Student: What surface does the binder cover on this target, a CENP-V/GFA domain-containing protein from Aspergillus?

Tutor: A patch of largely nonpolar side chains on the target's strands, bordered by loops with several acidic residues. All structures and binding effects here are predictions, since none of these binders has been made or tested.

Student: The target sequence is: MPLSGHCLCKAVTYTVDVDAPLIVGYDHCDDCQRQSGSTYSLVAVVPKDKLTVKGPIKKWSGTGSSGHAVHRLFCSDCGSPIAHDPDAAPEIIALKAGTFDTEIKKNLKPDTEIWTVSKLPFCQEHLEKPFKNMPE

The starting binder, a 92-residue minibinder, is: GYFNFRYFNEAQARRVARRFARELGLPLDESDVKVLLAVLRFLAYSGDADAPPDPDPDPDELKNEYEELFPILMKRYGRYVRRRLRRRRRRR

Predicted starting complex, target first:
């Protein structure tokens, strides 16, 4: 079944023609904290060419810590962050998993935790070790 | 231990991906391979700076890390590949 989601005001909608994300991760990078307005963002990495977005999507582009551009997508009506799109990995896109439909997002199984060097000190690590919680 | 995806080796990653694709009977095309490698690039540039003790890992260690990750990715991505093959056989 395809994945789907929407922004807070529902004007932006999207579908992904896959059954599940490639990875689901806690992203503690400083830029993700700023984009989300939260202590971290939960991201779901999907093939970019399987993502279809409709509605008033807008993007802002900055330079990431890798030196490559990162494009950050959001609803221009309500401001909901939708995704970040790193040029360093152009075949994928990282969706903000909180924007998935509720039945999809509550059944996600996070399997990675990244940018812990930028993790806020009062925030717990969610996984014992990065990548250790992947299925054997 | 830690997975050390802070380093990316395209040639080695391609060899591992193709080996697992053969073992699982998944006929990956180049676009499929590029998507799988993009996951590794995402992890390499977003890796945990606190984690590995050696920033230049032994090539065999990196190979082992890819060998642990690719079965997971192939299980998830393989459903898409097989659905695409069924669509091609039916033809519109």
């Amino acid at each position: 079944m395809p994945l789907s989601g929407h922004c807070l005001c529902k004007a932006v909608t999207y579908t992904v023609d896959v059954d599940a994300p490639l990875i689901v991760g806690y992203d503690h990078c400083d830029d993700c904290q700023r984009q989300s307005g939260s202590t971290y963002s939960l991201v779901a990495v999907v093939p970019k060419d399987k993502l279809t977005v409709k509605g008033p999507i807008k993007k802002w582009s900055g330079t990431g810590s890798s030196g490559h551009a990162v494009h950050r997508l959001f609803c221009s009506d309500c401001g909901s962050p939708i995704a970040h799109d790193p040029d360093a990995a152009p075949e994928i896109i990282a969706l903000k998993a909180g924007t998935f439909d509720t039945e999809i997002k509550k059944n996600l199984k996070p399997d990675t935790e990244i940018w812990t060097v930028s993790k806020l000190p009062f925030c717990q690590e969610h996984l014992e070790k990065p990548f250790k919680n992947m299925p054997e | 231990g830690y997975f050390n995806f802070r380093y990316f080796n395209e040639a080695q990653a391609r060899r591992v991906a193709r080996r697992f694709a053969r073992e699982l009977g998944l006929p990956l095309d180049e676009s499929d391979v590029k998507v799988l490698l993009a996951v590794l690039r995402f992890l390499a540039y977003s890796g945990d700076a606190d984690a590995p003790p050696d920033p230049d890992p032994d090539p065999d260690e990196l190979k082992n890390e890819y060998e642990e990750l690719f079965p997971i990715l192939m299980k998830r991505y393989g459903r898409y590949v097989r659905r695409r093959l069924r669509r091609r056989r039916r033809r519109r």

Each mutant is compared with the parent sequence, the best binder so far. What happens with F3→Y, K34→H and Y80→H?

Tutor: That mutant is much less likely to bind, by the model. In the parent, loop residue F3 rests on target F131, while helical K34 and Y80 meet target E91 and K50. The mutant cannot be placed reliably, so the cause is unclear.

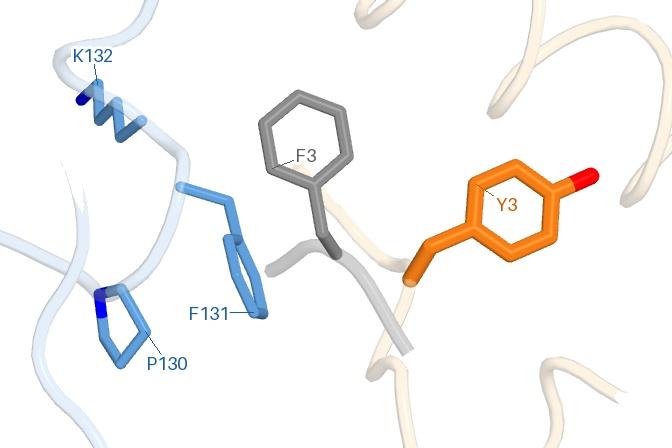
F3→Y, overlaid on the parent's pose near target P130, F131 and K132, with the old side chain gray, the new one orange and target residues blue. These views use one predicted model apiece and draw its polar contacts as dashes; the text follows the consensus of the predictions, so the two can differ.

Student: What about Y2→L, F42→L and A49→M?

Tutor: The model rates this one less likely to bind. Loop residues Y2 and A49 lie by target K129 and V117, respectively, and helical F42 sits among target I23, V45, I92, A94 and I114. Leucine may underfill that nonpolar patch, but the mutant's position is uncertain and the effects are inseparable.

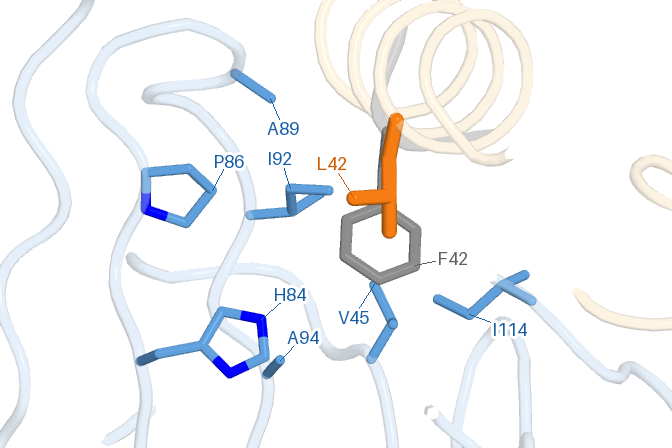
F42→L beside target V45, H84, I92, A94 and I114.

Student: And A38→I, D48→S and R76→Y?

Tutor: Binding becomes far less likely in the model, with no dependable pose. The parent's A38 fits against target A89, E91 and I92, perhaps leaving little room for isoleucine. Tyrosine cannot reproduce R76's salt bridge to target D111, while D48 has no steady partner at this stage.

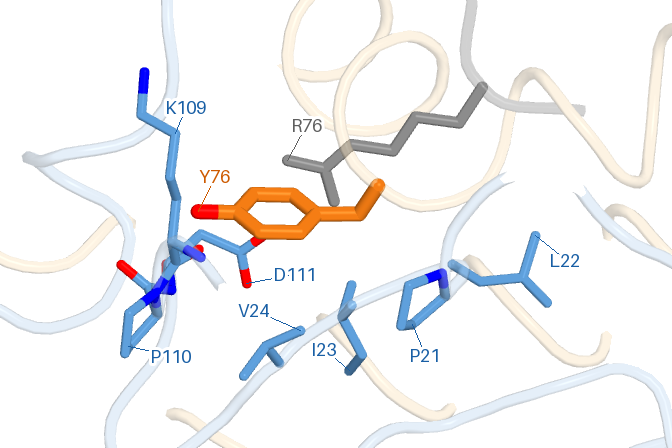
R76→Y, overlaid on the parent's pose near target L22 and D111.

Student: How does the binder fare with K34→S, V39→F and R83→A?

Tutor: It is predicted to be much less likely to bind. Besides shortening K34, this puts a bulky ring where V39 meets target L22 and I23, and removes the charge pairing R83 with target D17 and D19. Any of these could matter, as no trustworthy pose emerges.

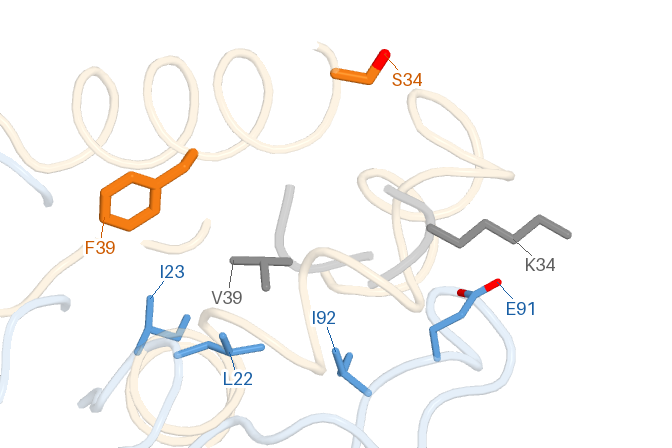
V39→F and K34→S, overlaid on the parent's pose near target L22, I23, E91 and I92.

Student: Suppose we take F3→Y, A38→R and R41→Q.

Tutor: By the model, that is far less likely to bind. F3 gains a hydroxyl, and R41, which only grazes target A88, A89 and E91, loses its charge. Arginine might crowd A38's space, but without a reliable pose that remains a guess.

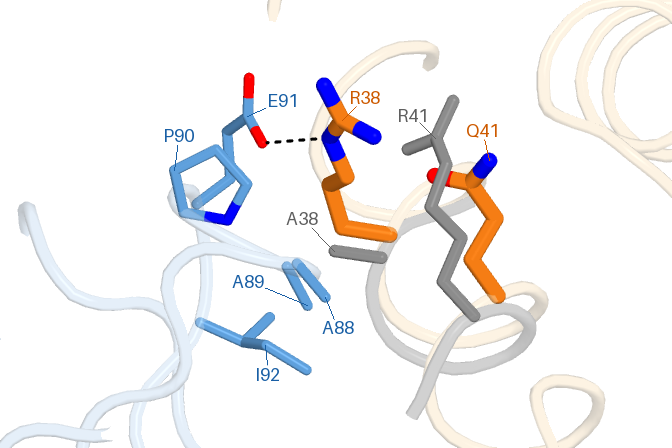
A38→R and R41→Q near target A88, A89, E91 and I92.

Student: What does R76→N do alone?

Tutor: It makes the binder more likely to bind, by the model, and is carried forward. In the binder's third helix, R76 hydrogen-bonds to the backbone of target L22 and pairs with target D111. Asparagine gives up the salt bridge but bonds to the backbones of both P21 and L22 and nestles against L22. A short amide seems to suit this exposed target backbone.

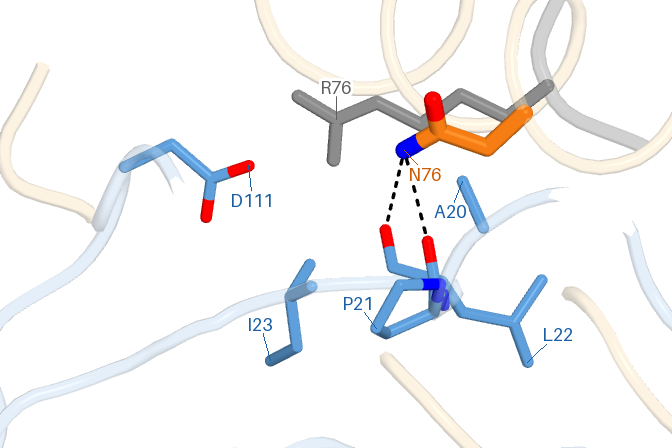
R76→N beside target P21, L22 and D111.

Student: What about S46→T, A51→I and L73→M?

Tutor: This mutant is modelled as more likely to bind and becomes the parent sequence. In the loop after the binder's second helix, T46 leans on target P86 in place of S46's backbone bond to target W115. I51 reaches W115, which alanine did not, while helical M73 touches target L22 more lightly than leucine did. Binder Y45 also gains backbone bonds with target S65 and S66. A better-seated loop may explain the gain, though the credit is shared.

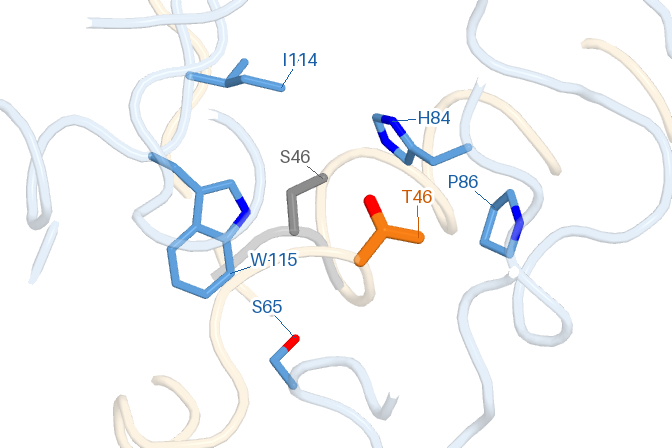
S46→T near target S65, P86 and W115.

Student: And A17→L, I51→A and N76→R?

Tutor: The prediction is that it is less likely to bind. Position 17, in the first helix, has no steady target contact either way. A51 loses target W115, R76 regains the D111 salt bridge but loses the bond to target P21, and Y45's backbone bonds disappear. That fits the earlier gains without isolating either reversal.

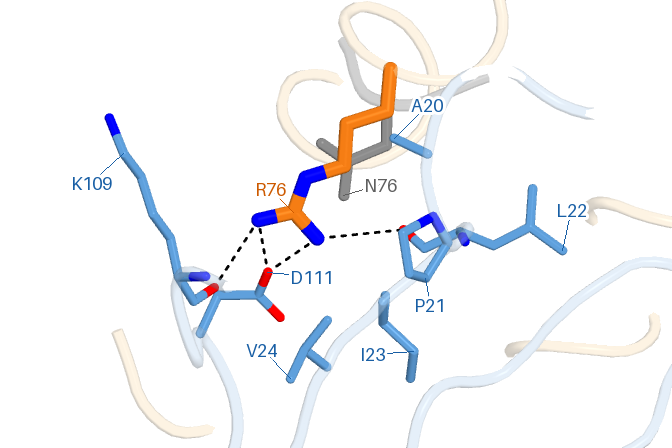
N76→R near target A20, L22, K109 and D111.

Student: How about Y2→E?

Tutor: By the model, it is about as likely to bind, so the parent stays. Y2 now lies against target E113 and E125, whereas glutamate hydrogen-bonds to target T116. One contact apparently substitutes for another.

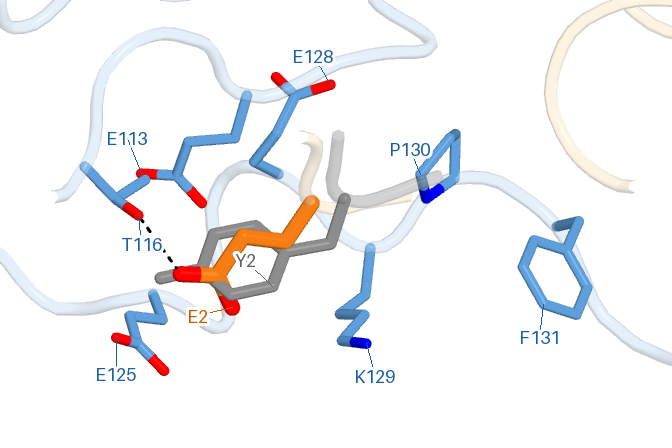
Y2→E near target E113, T116 and E125.

Student: And R6→I?

Tutor: Binding is predicted to be less likely. Loop residue R6 lies against target W115, while isoleucine only brushes target I114. Binder R79 and Y80 also lose touch with target D19. Arginine's long, cationic side chain plausibly suits the tryptophan ring better than a short branched one.

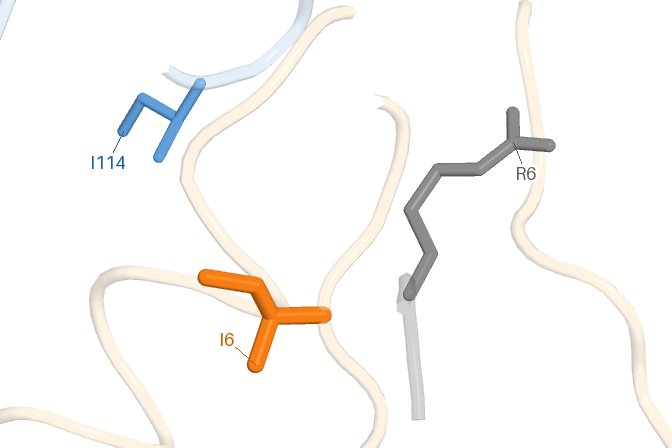
R6→I near target I114, with the parent overlaid on the mutant's pose.

Student: What comes of Y2→V, L43→I and N64→R?

Tutor: The model finds this mutant more likely to bind, making it the new parent sequence. V2 only skims target E113 and T116, and helical position 64 has no steady contact before or after. I43, in the second helix, loses target I23 but keeps I114 and adds a backbone hydrogen bond to target W115. Binder P53 also settles against target S65 and S66. These new contacts may help, but no mutation is isolated.

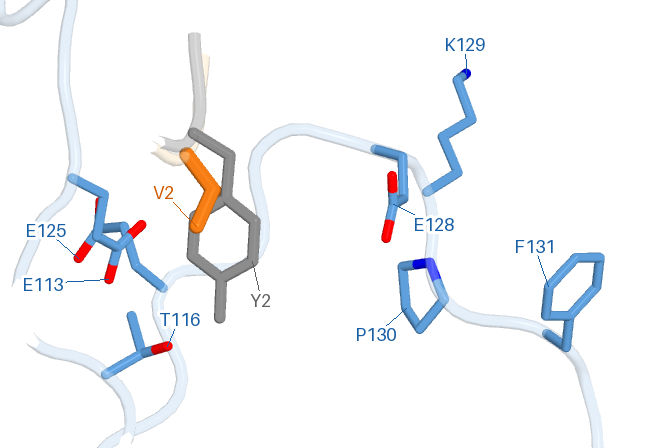
Y2→V near target E113, T116 and E125.

Student: What about D48→L, I51→T and R87→W?

Tutor: That one is much less likely to bind, according to the model. Loop residue D48 by now hydrogen-bonds to target S118 and the backbone of D30 and D31, which leucine's side chain cannot do. T51 gives up isoleucine's nonpolar fit against target W115 and V117, and W87 loses a faint contact with target D17. The loop changes look the likelier causes.

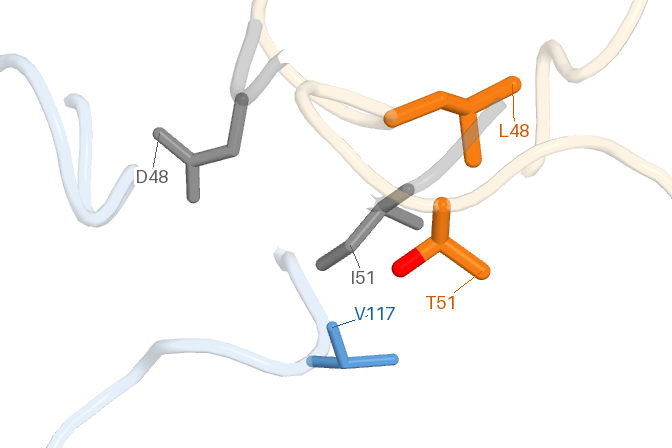
D48→L and I51→T near target V117, with the parent overlaid on the mutant's pose.

Student: And K34→L, F42→H and A49→T?

Tutor: In the model, this is less likely to bind. L34 sits more firmly on target E91, and T49 bonds to the backbone of target T63 and G64. H42 hydrogen-bonds to target H84 and keeps I92, but loses phenylalanine's contacts with V45, A94 and I114. The new bonds may not repay that lost nonpolar contact.

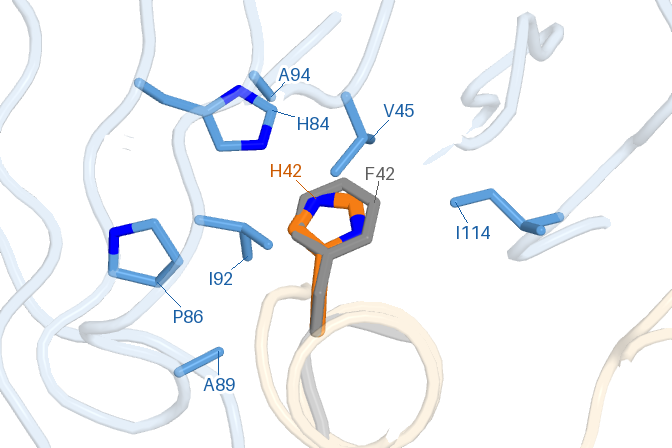
F42→H beside target V45, H84, I92, A94 and I114.

Student: How do V35→T, A49→P and E65→M fare?

Tutor: The modelled likelihood of binding is about unchanged, and the parent stays. Helical T35, shaped like valine, keeps target L22 and P47. P49 only grazes target T63, where alanine rested, and M65, in the third helix, finds a new partner in target M134.

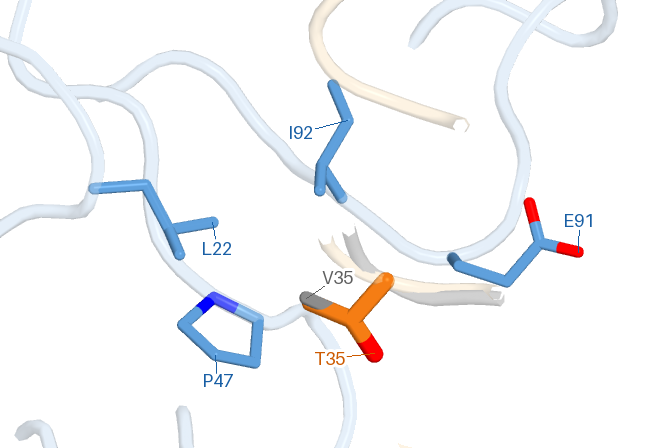
V35→T beside target L22 and P47.

Student: And A49→P by itself?

Tutor: It is far less likely to bind, by the model, and has no reliable pose. Proline restricts the backbone and lacks an amide hydrogen, so it might distort the loop by target T63. Yet it was tolerated alongside T35 and M65, so any penalty depends on context, in a way the contacts don't explain.

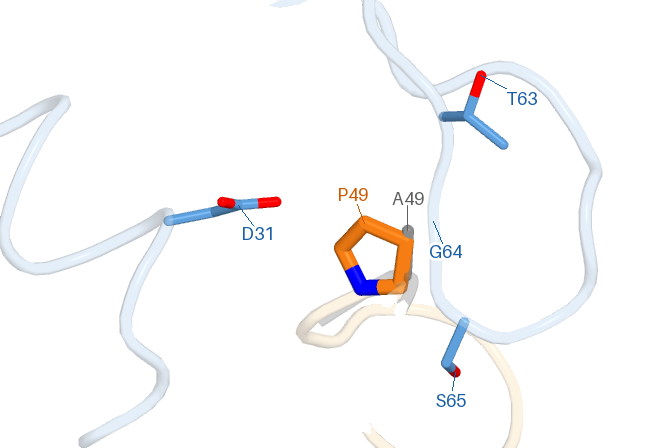
A49→P near target D31, T63, G64 and S65.

Student: What does D48→S do alone?

Tutor: The model makes binding much less likely. Serine loses aspartate's hydrogen bonds to target D30, D31 and S118, and binder T46, I51 and P53 each shed contacts. Although D48 sits near like charges, its carboxylate appears to anchor the loop by accepting backbone hydrogen bonds, which would also explain the result with leucine.

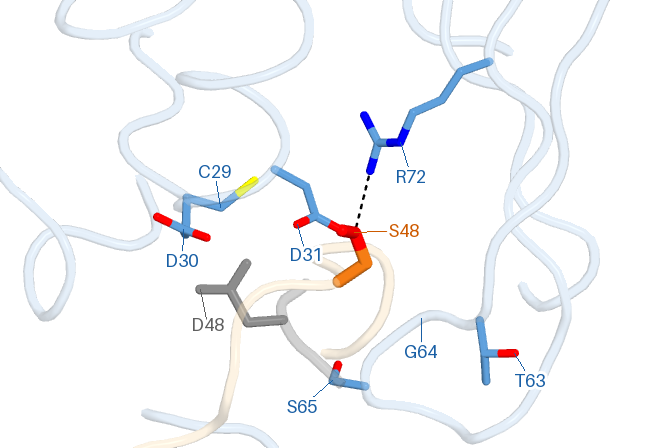
D48→S near target C29, D30, D31 and S65.

Student: What about V2→Y, K34→A and Y80→D?

Tutor: This mutant is predicted to be roughly as likely to bind, so it is not kept. Y2 spreads over target E113, T116 and neighbours, hydrogen-bonding to E125 and the backbone of L127. A34, like lysine, hardly meets target E91. D80 trades tyrosine's hydrogen bond with target K50 for one to the backbone of target D19, close to a like charge. Gains and losses may cancel.

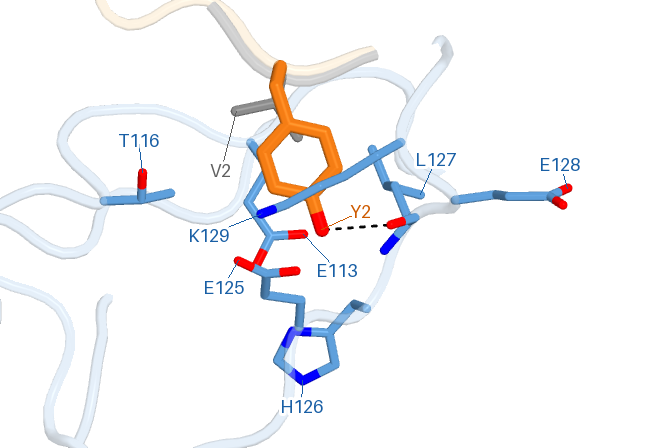
V2→Y near target E113, T116, E125 and L127.

Student: Which design is best overall?

Tutor: The one carrying Y2→V, L43→I, S46→T, A51→I, N64→R, L73→M and R76→N. By the model, it is far more likely to bind than the start, and its interface is predicted with confidence.

Its sequence is: GVFNFRYFNEAQARRVARRFARELGLPLDESDVKVLLAVLRFIAYTGDADIPPDPDPDPDELKREYEELFPIMMKNYGRYVRRRLRRRRRRR

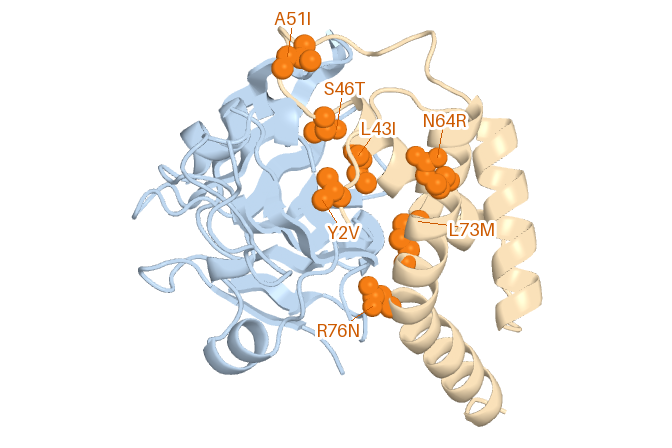
The final complex, with the target pale blue, the binder pale orange and side chains that differ from the start as orange spheres.

Student: So what does this target want from a binder?

Tutor: The predictions favor a nonpolar helix face: binder F42 against target V45, I92, A94 and I114, flanked by small A38 and aliphatic V35, V39 and I43. They favor a following loop with Y45 bonded to the target's S65 and S66 backbone, T46 on target P86, and I51 on target W115 and V117, though these were never changed alone.

Single mutations give the clearest support to three binder residues: aspartate at 48 for the backbone of target D30 and D31, asparagine at 76 for the backbone around target L22, and arginine at 6 against target W115. Binder R83 adds salt bridges to target D17 and D19, while position 2 seems permissive.

The predictions argue against serine at 48, isoleucine at 6, arginine at 76 and proline alone at 49. More tentatively, avoid bulk at 38 and 39, and smaller or more polar side chains at 42 and 51.